# Designing a nanobody against an RMI1 OB-fold protein

The target is a Strongyloidea protein containing the C-terminal OB-fold domain of RecQ-mediated genome instability protein 1 (RMI1).

Target sequence: MDRFLELKIVLLADVLAKRKFWMLPKIVNVMGVCQVRGELTAKHGSWLLHIDVTDESIESQNCIVASQLLEKLLGFSVRQCEVLSREKNMYELSRCKERAMEVMKSFQRLDLVLSMEIHSQKEKLPLIVKVLSLYEALAAC

Starting nanobody: EVQLVESGGGVVQPGGSLRLSCVASRITYPLYKMAWYRQTPGNQRDWLATIYRVGYERYADSVKGRFTVSRDNAKNTVYLQMNSLRPEDTALYYCRDIQNNYWGQGTLVTVSS

In silico complex, binder last:
């Protein structure tokens, strides 16, 4: 129980209501249910993935997944996929697609602890910068 | 389609106790994350407590130490033990399946002399 409390899980709506008073972005931990919105895409050399998060305080909050986190989870960047495509390396491209499907499916697992970077500007979506299972998050305490 | 039914509400004097139950039926998937809320007229629903399938619990500051959430997975039932009740605890109490966004119909708790 004490390790669980150390995660300092917050209610997403409470954080969003308070952010207008912040001078700098803050990182918070949220336990929510994720639903991937659309598909993993690339924009200007970076990965783009939207996820809708539900917690006790909010029925659906659109968030984006940080491109650096996606590169870590996937094991490859947008540029690496572009190189493979130009080289017509269809075997490696197929493996990248399989990995992408696995990563996107992993966000639908239960018991995720999401670390989100929240900005004071209302138009900026929460940015998911870390994802751990509850077991992994507790082990890291 | 999950169906949630709350029960155990009633009239109790200040300082008294009540135990609410939320029975889930028509379940096709494990219920991983269940919560209790309450609502007074003219206000939005307030979160009170969450219980996870693995047994971790979270509480709103307003009820810590007085309310205890628990679950019986074999009966698909979640409980809210409410102790040291105060008149401001008077409300319609709901359980919710957070993952699938299903709500029960609520059970009324009235704390008055």

Numbering is sequential along each chain, not an antibody scheme. The target's site combines hydrophobic residues on helices (F4, L134, L138), a strand (V33) and loops (I9, L11, M31, L110) with acidic loop residues (D55, E56, E59, D111).

Each mutant swaps binder residues in the parent, the best design so far. All structures and outcomes are model predictions, untested by experiment.

## Mutant 1

What does P30D+Y52R+Q99R do? Binder Y52 in CDR2 rests on target F4 and M31, Q99 in CDR3 meets target L110, and P30 in CDR1 has no steady partner.

Result: It scores far below the parent, with no reliable binding pose. No single swap can be blamed.

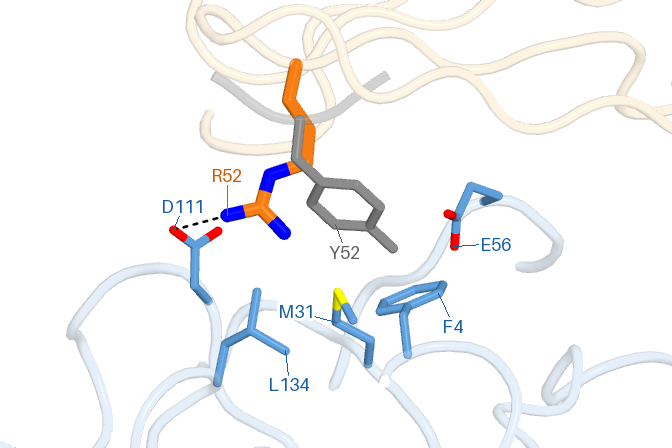
Y52R (old side chain gray, new orange) with target F4, M31 and D111 (blue). Throughout, dashed lines are the polar contacts of just the one model drawn; the text follows the consensus of the predictions, so the two can differ.

## Mutant 2

What about Y52R+E57T+Q99R, which alters the same contacts at 52 and 99, plus a CDR2 glutamate that grazes target F4?

Result: The combination is computed to be strongly unfavorable. Without a dependable pose, contacts cannot explain why.

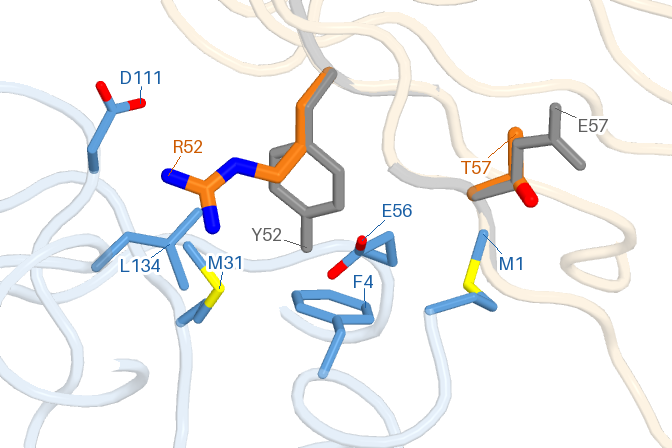
Y52R+E57T with target F4, M31 and D111.

## Mutant 3

How does Y56W fare, enlarging the CDR2 ring that lies against target F4, L134 and L138?

Result: It is predicted to be highly deleterious, leaving the binder's placement uncertain. Tryptophan may be too bulky for the tyrosine's niche.

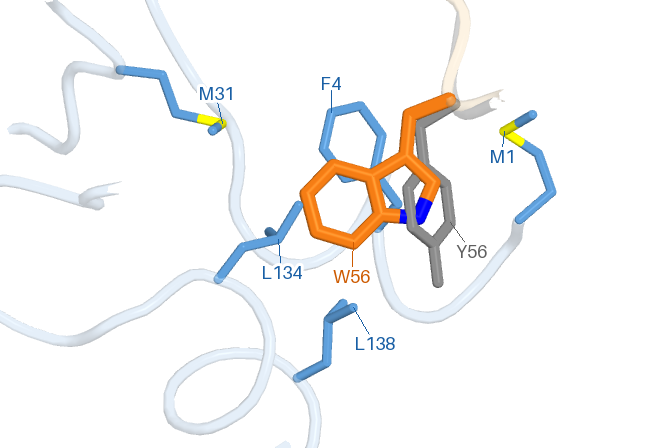
Y56W with target F4, L134 and L138.

## Mutant 4

What follows from Y32R+Y52S+Y56L? These tyrosines cover target L110, the F4/M31 pair and the helical patch, respectively.

Result: The swaps are predicted to destabilize the complex greatly, and no clear pose emerges. Lost aromatic packing is a plausible cause.

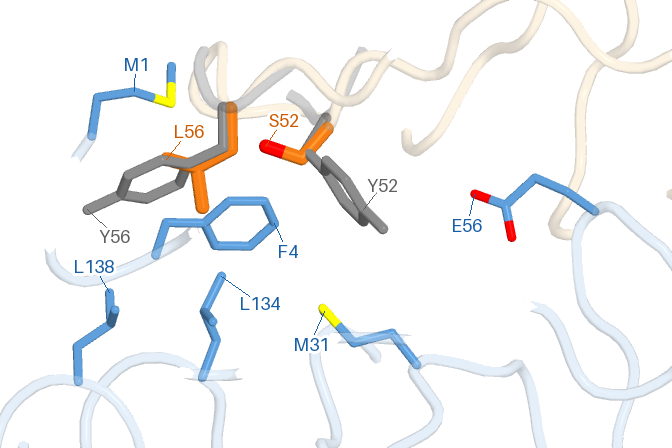
Y52S+Y56L with target F4, M31, L134 and L138.

## Mutant 5

What does K33I+Y52R+Q99R do? Binder K33 in CDR1 forms a salt bridge with target E56 and a hydrogen bond to the target's M31 backbone. Binder Y52 touches target F4 and M31, and Q99 touches target L110.

Result: It scores above the parent and replaces it. Binder R52 pairs with target D111 while resting on M31, R99 lies against target V33 and L110, and I33 brushes target V33. Both arginines also appear in mutants 1 and 2, so removing the lysine may relieve crowded positive charge, though no swap is isolated.

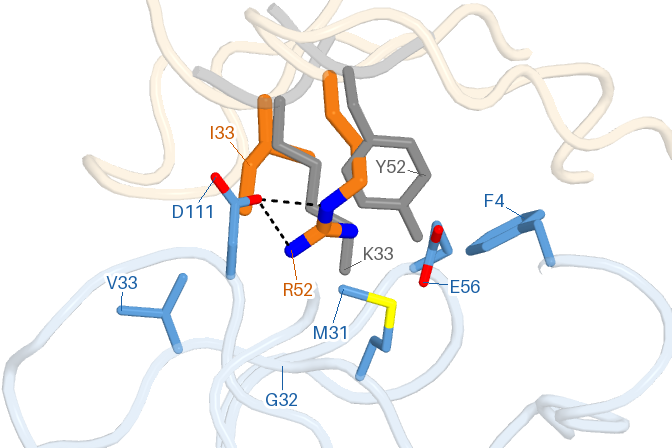
K33I+Y52R with target M31, V33, E56 and D111.

## Mutant 6

How does Y32F+Y56A+I98N compare? Binder Y32 touches target L110, Y56 covers target M1 and the helical patch, and I98 meets target E56.

Result: This set is computed to be very unfavorable and yields no trustworthy pose. Alanine and asparagine probably offer too little nonpolar surface.

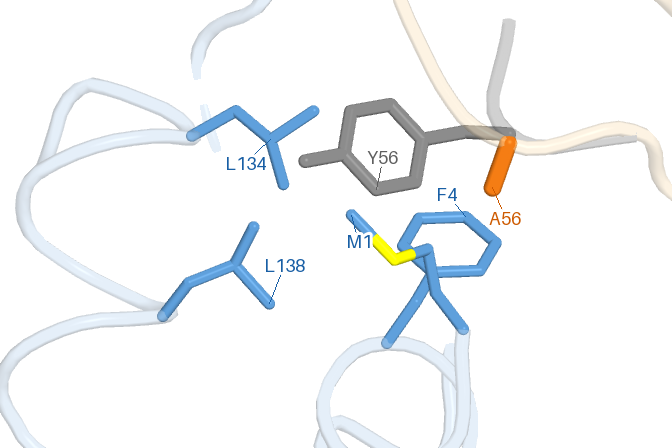
Y56A with target M1, F4, L134 and L138.

## Mutant 7

What happens with V54S+Y56S+R58A, all in CDR2? Binder V54 has no steady contact, Y56 covers the helical patch, and R58 touches target F4 and forms a salt bridge with target E56.

Result: It scores far below the parent, with its placement unresolved. Giving up packing and a charge pair together is the likely cost.

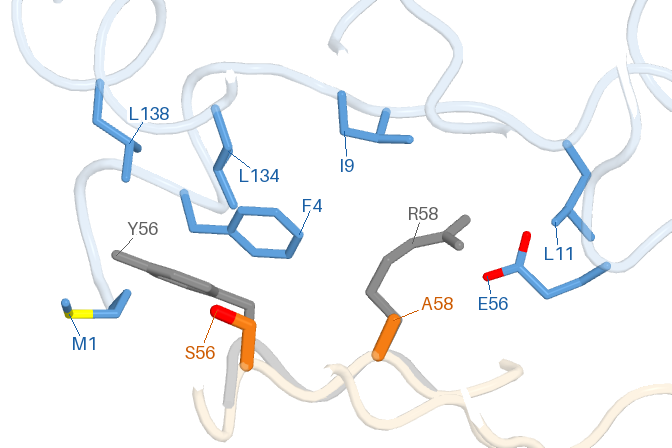
Y56S+R58A with target F4, E56, L134 and L138.

## Mutant 8

What does I98L change, where the CDR3 isoleucine leans on target E56?

Result: The swap is predicted to be beneficial and is carried forward. Binder L98 reaches target D55 as well as E56. Moving the side chain's branch outward may suit this loop's shape.

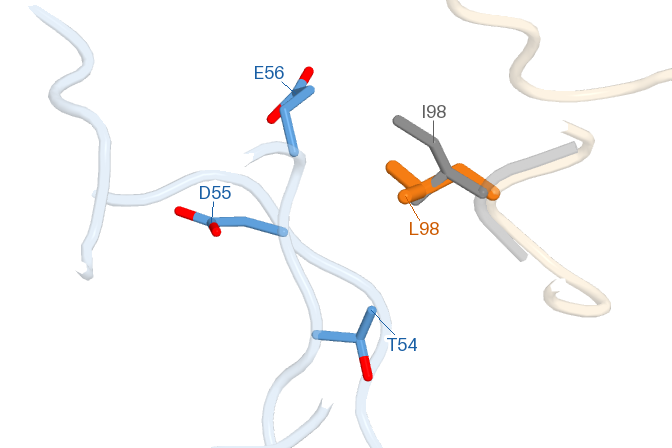
I98L with target T54, D55 and E56.

## Mutant 9

How does R52S fare, given that the arginine touches target M31 and pairs with target D111?

Result: A large destabilization of the complex is predicted, with no reliable pose. Serine is presumably too short to replace either interaction.

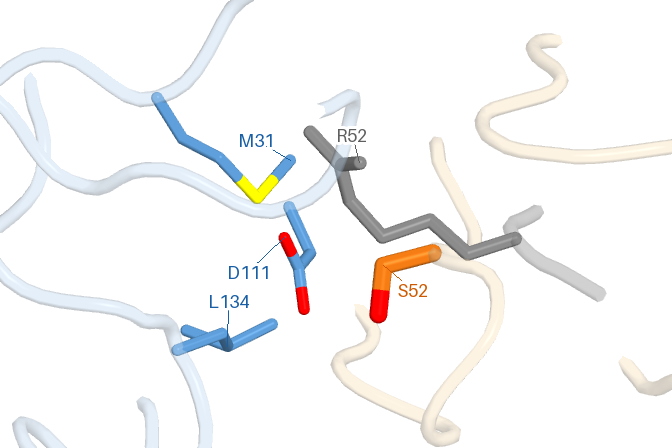
R52S with target M31 and D111.

## Mutant 10

What does Y56W do in the current parent, where the tyrosine still meets target F4, L134 and L138?

Result: It is computed to be unfavorable. Binder W56 keeps target F4 but trades both leucines for target I9 and M31, suggesting that the larger ring fits poorly against the helices.

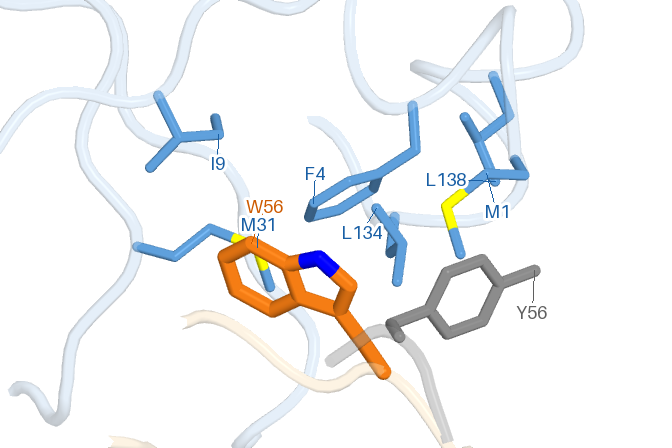
Y56W with target F4, I9, M31, L134 and L138.

## Mutant 11

What about Y32F+Y56F+R96G? The tyrosines cover target L110 and the helical patch, while R96 in CDR3 skims target T54, D55, E56 and E59.

Result: It is predicted to be strongly deleterious, and no convincing pose remains. Missing hydroxyls, lost positive charge or glycine's flexibility could each contribute.

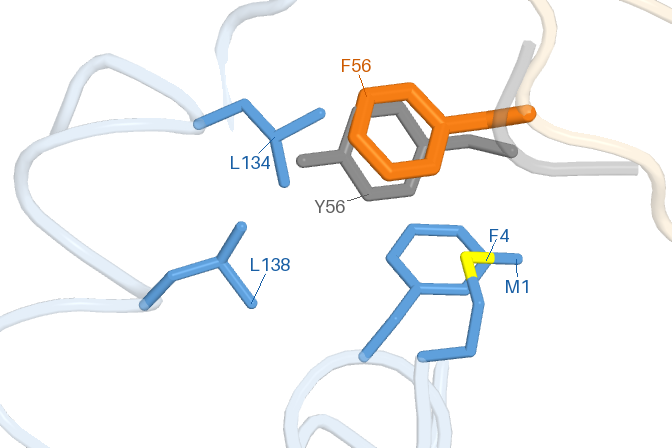
Y56F with target F4, L134 and L138.

## Mutant 12

What follows from Y32K+I33F+E57T? Binder Y32 rests on target L110, I33 brushes target V33, and E57 grazes target M1 and F4.

Result: The mutant scores far below the parent, and its pose shifts. Binder F33 presses on target G32 and V33, while K32 and T57 have no steady partners. Binder R58 gains a hydrogen bond to the target's I9 backbone, but R52 loses its salt bridge to target D111 and Y56 leaves target L134 and L138. Added bulk at 33 or the missing ring at 32 may displace the binder.

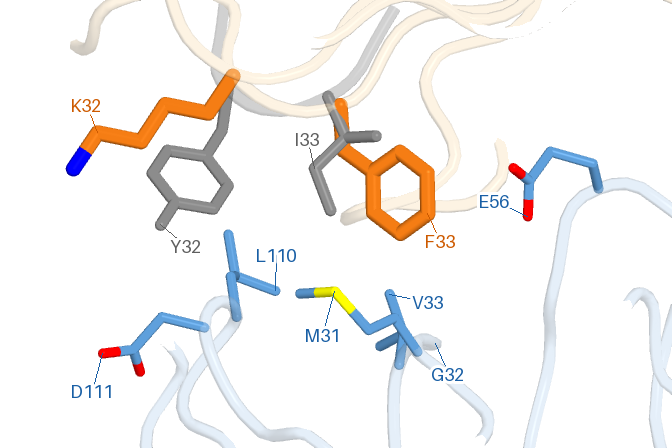
Y32K+I33F with target G32, V33 and L110.

## Mutant 13

What does V54Q do at a CDR2 position with no lasting target contact?

Result: It is computed to be favorable and becomes the parent. Binder Q54 has no lasting contact either, but R52 exchanges its salt bridge with target D111 for a hydrogen bond to the target's L110 backbone. The effect may be indirect, as these contacts do not clearly explain it.

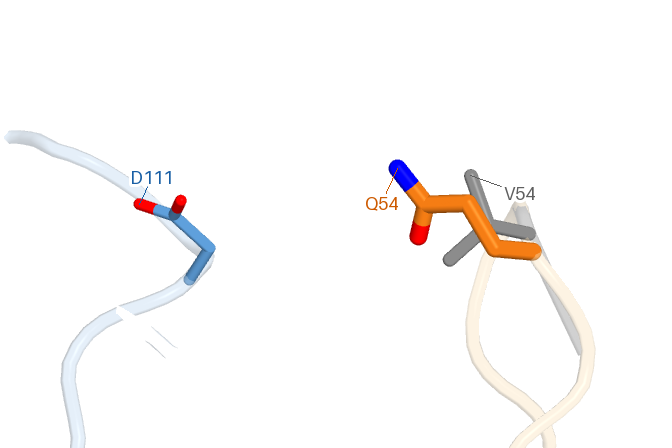
V54Q with target D111.

## Mutant 14

How does Y56L fare alone, replacing the ring against target F4, L134 and L138?

Result: It scores below the parent. Binder L56 touches target M1, F4 and L134 but not L138, so leucine may be too small to span the patch.

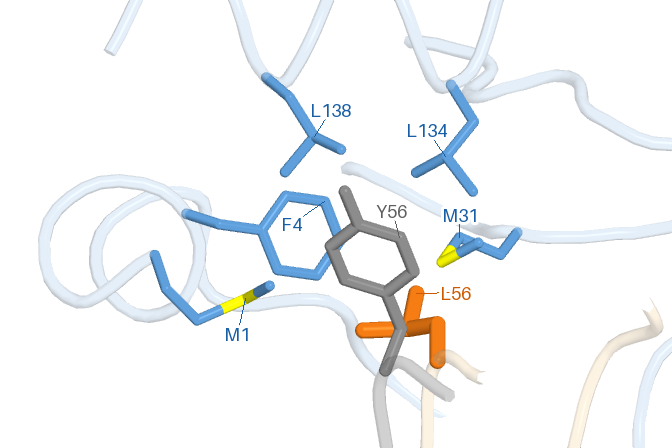
Y56L with target M1, F4, L134 and L138.

## Mutant 15

What does R58M+L98K+R99Y do? Binder R58 lies on target F4 and I9 and pairs with target E56, L98 meets target D55 and E56, and R99 touches target L110.

Result: The trio is predicted to destabilize the complex severely, leaving no credible pose. Losing the salt bridge may matter, but the swaps cannot be separated.

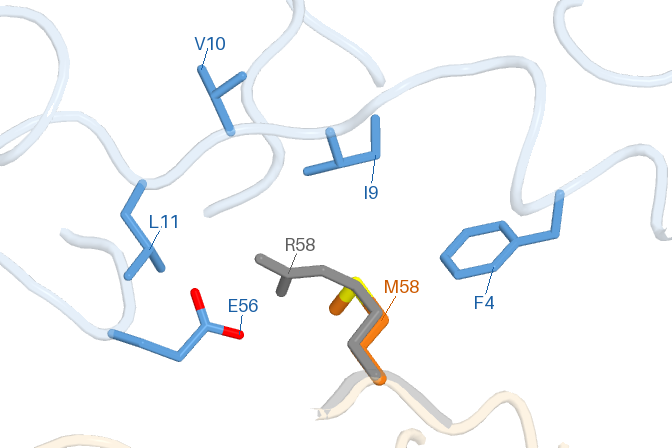
R58M with target F4, I9 and E56.

## What does this target want from a binder?

The best design is mutant 13, which carries K33I+Y52R+V54Q+I98L+Q99R. It scores far above the start and has a confidently predicted interface.

Final sequence: EVQLVESGGGVVQPGGSLRLSCVASRITYPLYIMAWYRQTPGNQRDWLATIRRQGYERYADSVKGRFTVSRDNAKNTVYLQMNSLRPEDTALYYCRDLRNNYWGQGTLVTVSS

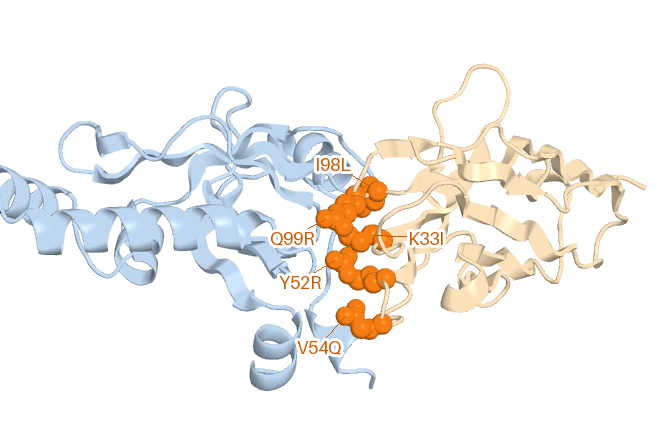
The final complex, with the target pale blue, the binder pale orange and changed side chains as orange spheres.

The predictions favor surrounding target E56, with hydrogen bonds from binder Y37 (to the backbone) and T50, a salt bridge from R58, and packing from W47 and a leucine at 98. Nearby, binder R96 and N101 offer charge and hydrogen bonding to target E59. Of these positions, only 98 is varied alone.

On the hydrophobic surface, they favor binder Y56 across target F4, L134 and L138, and binder Y32 and R99 against target L110. A long arginine at binder position 52 suits target M31 and the L110/D111 loop when accompanied by isoleucine at 33, and glutamine is preferred to valine at 54.

They disfavor serine at 52 and tryptophan or leucine at 56. Every combination that removes binder Y32, Y56, R58 or R96 also scores far below its parent, although each swap's share is unknown.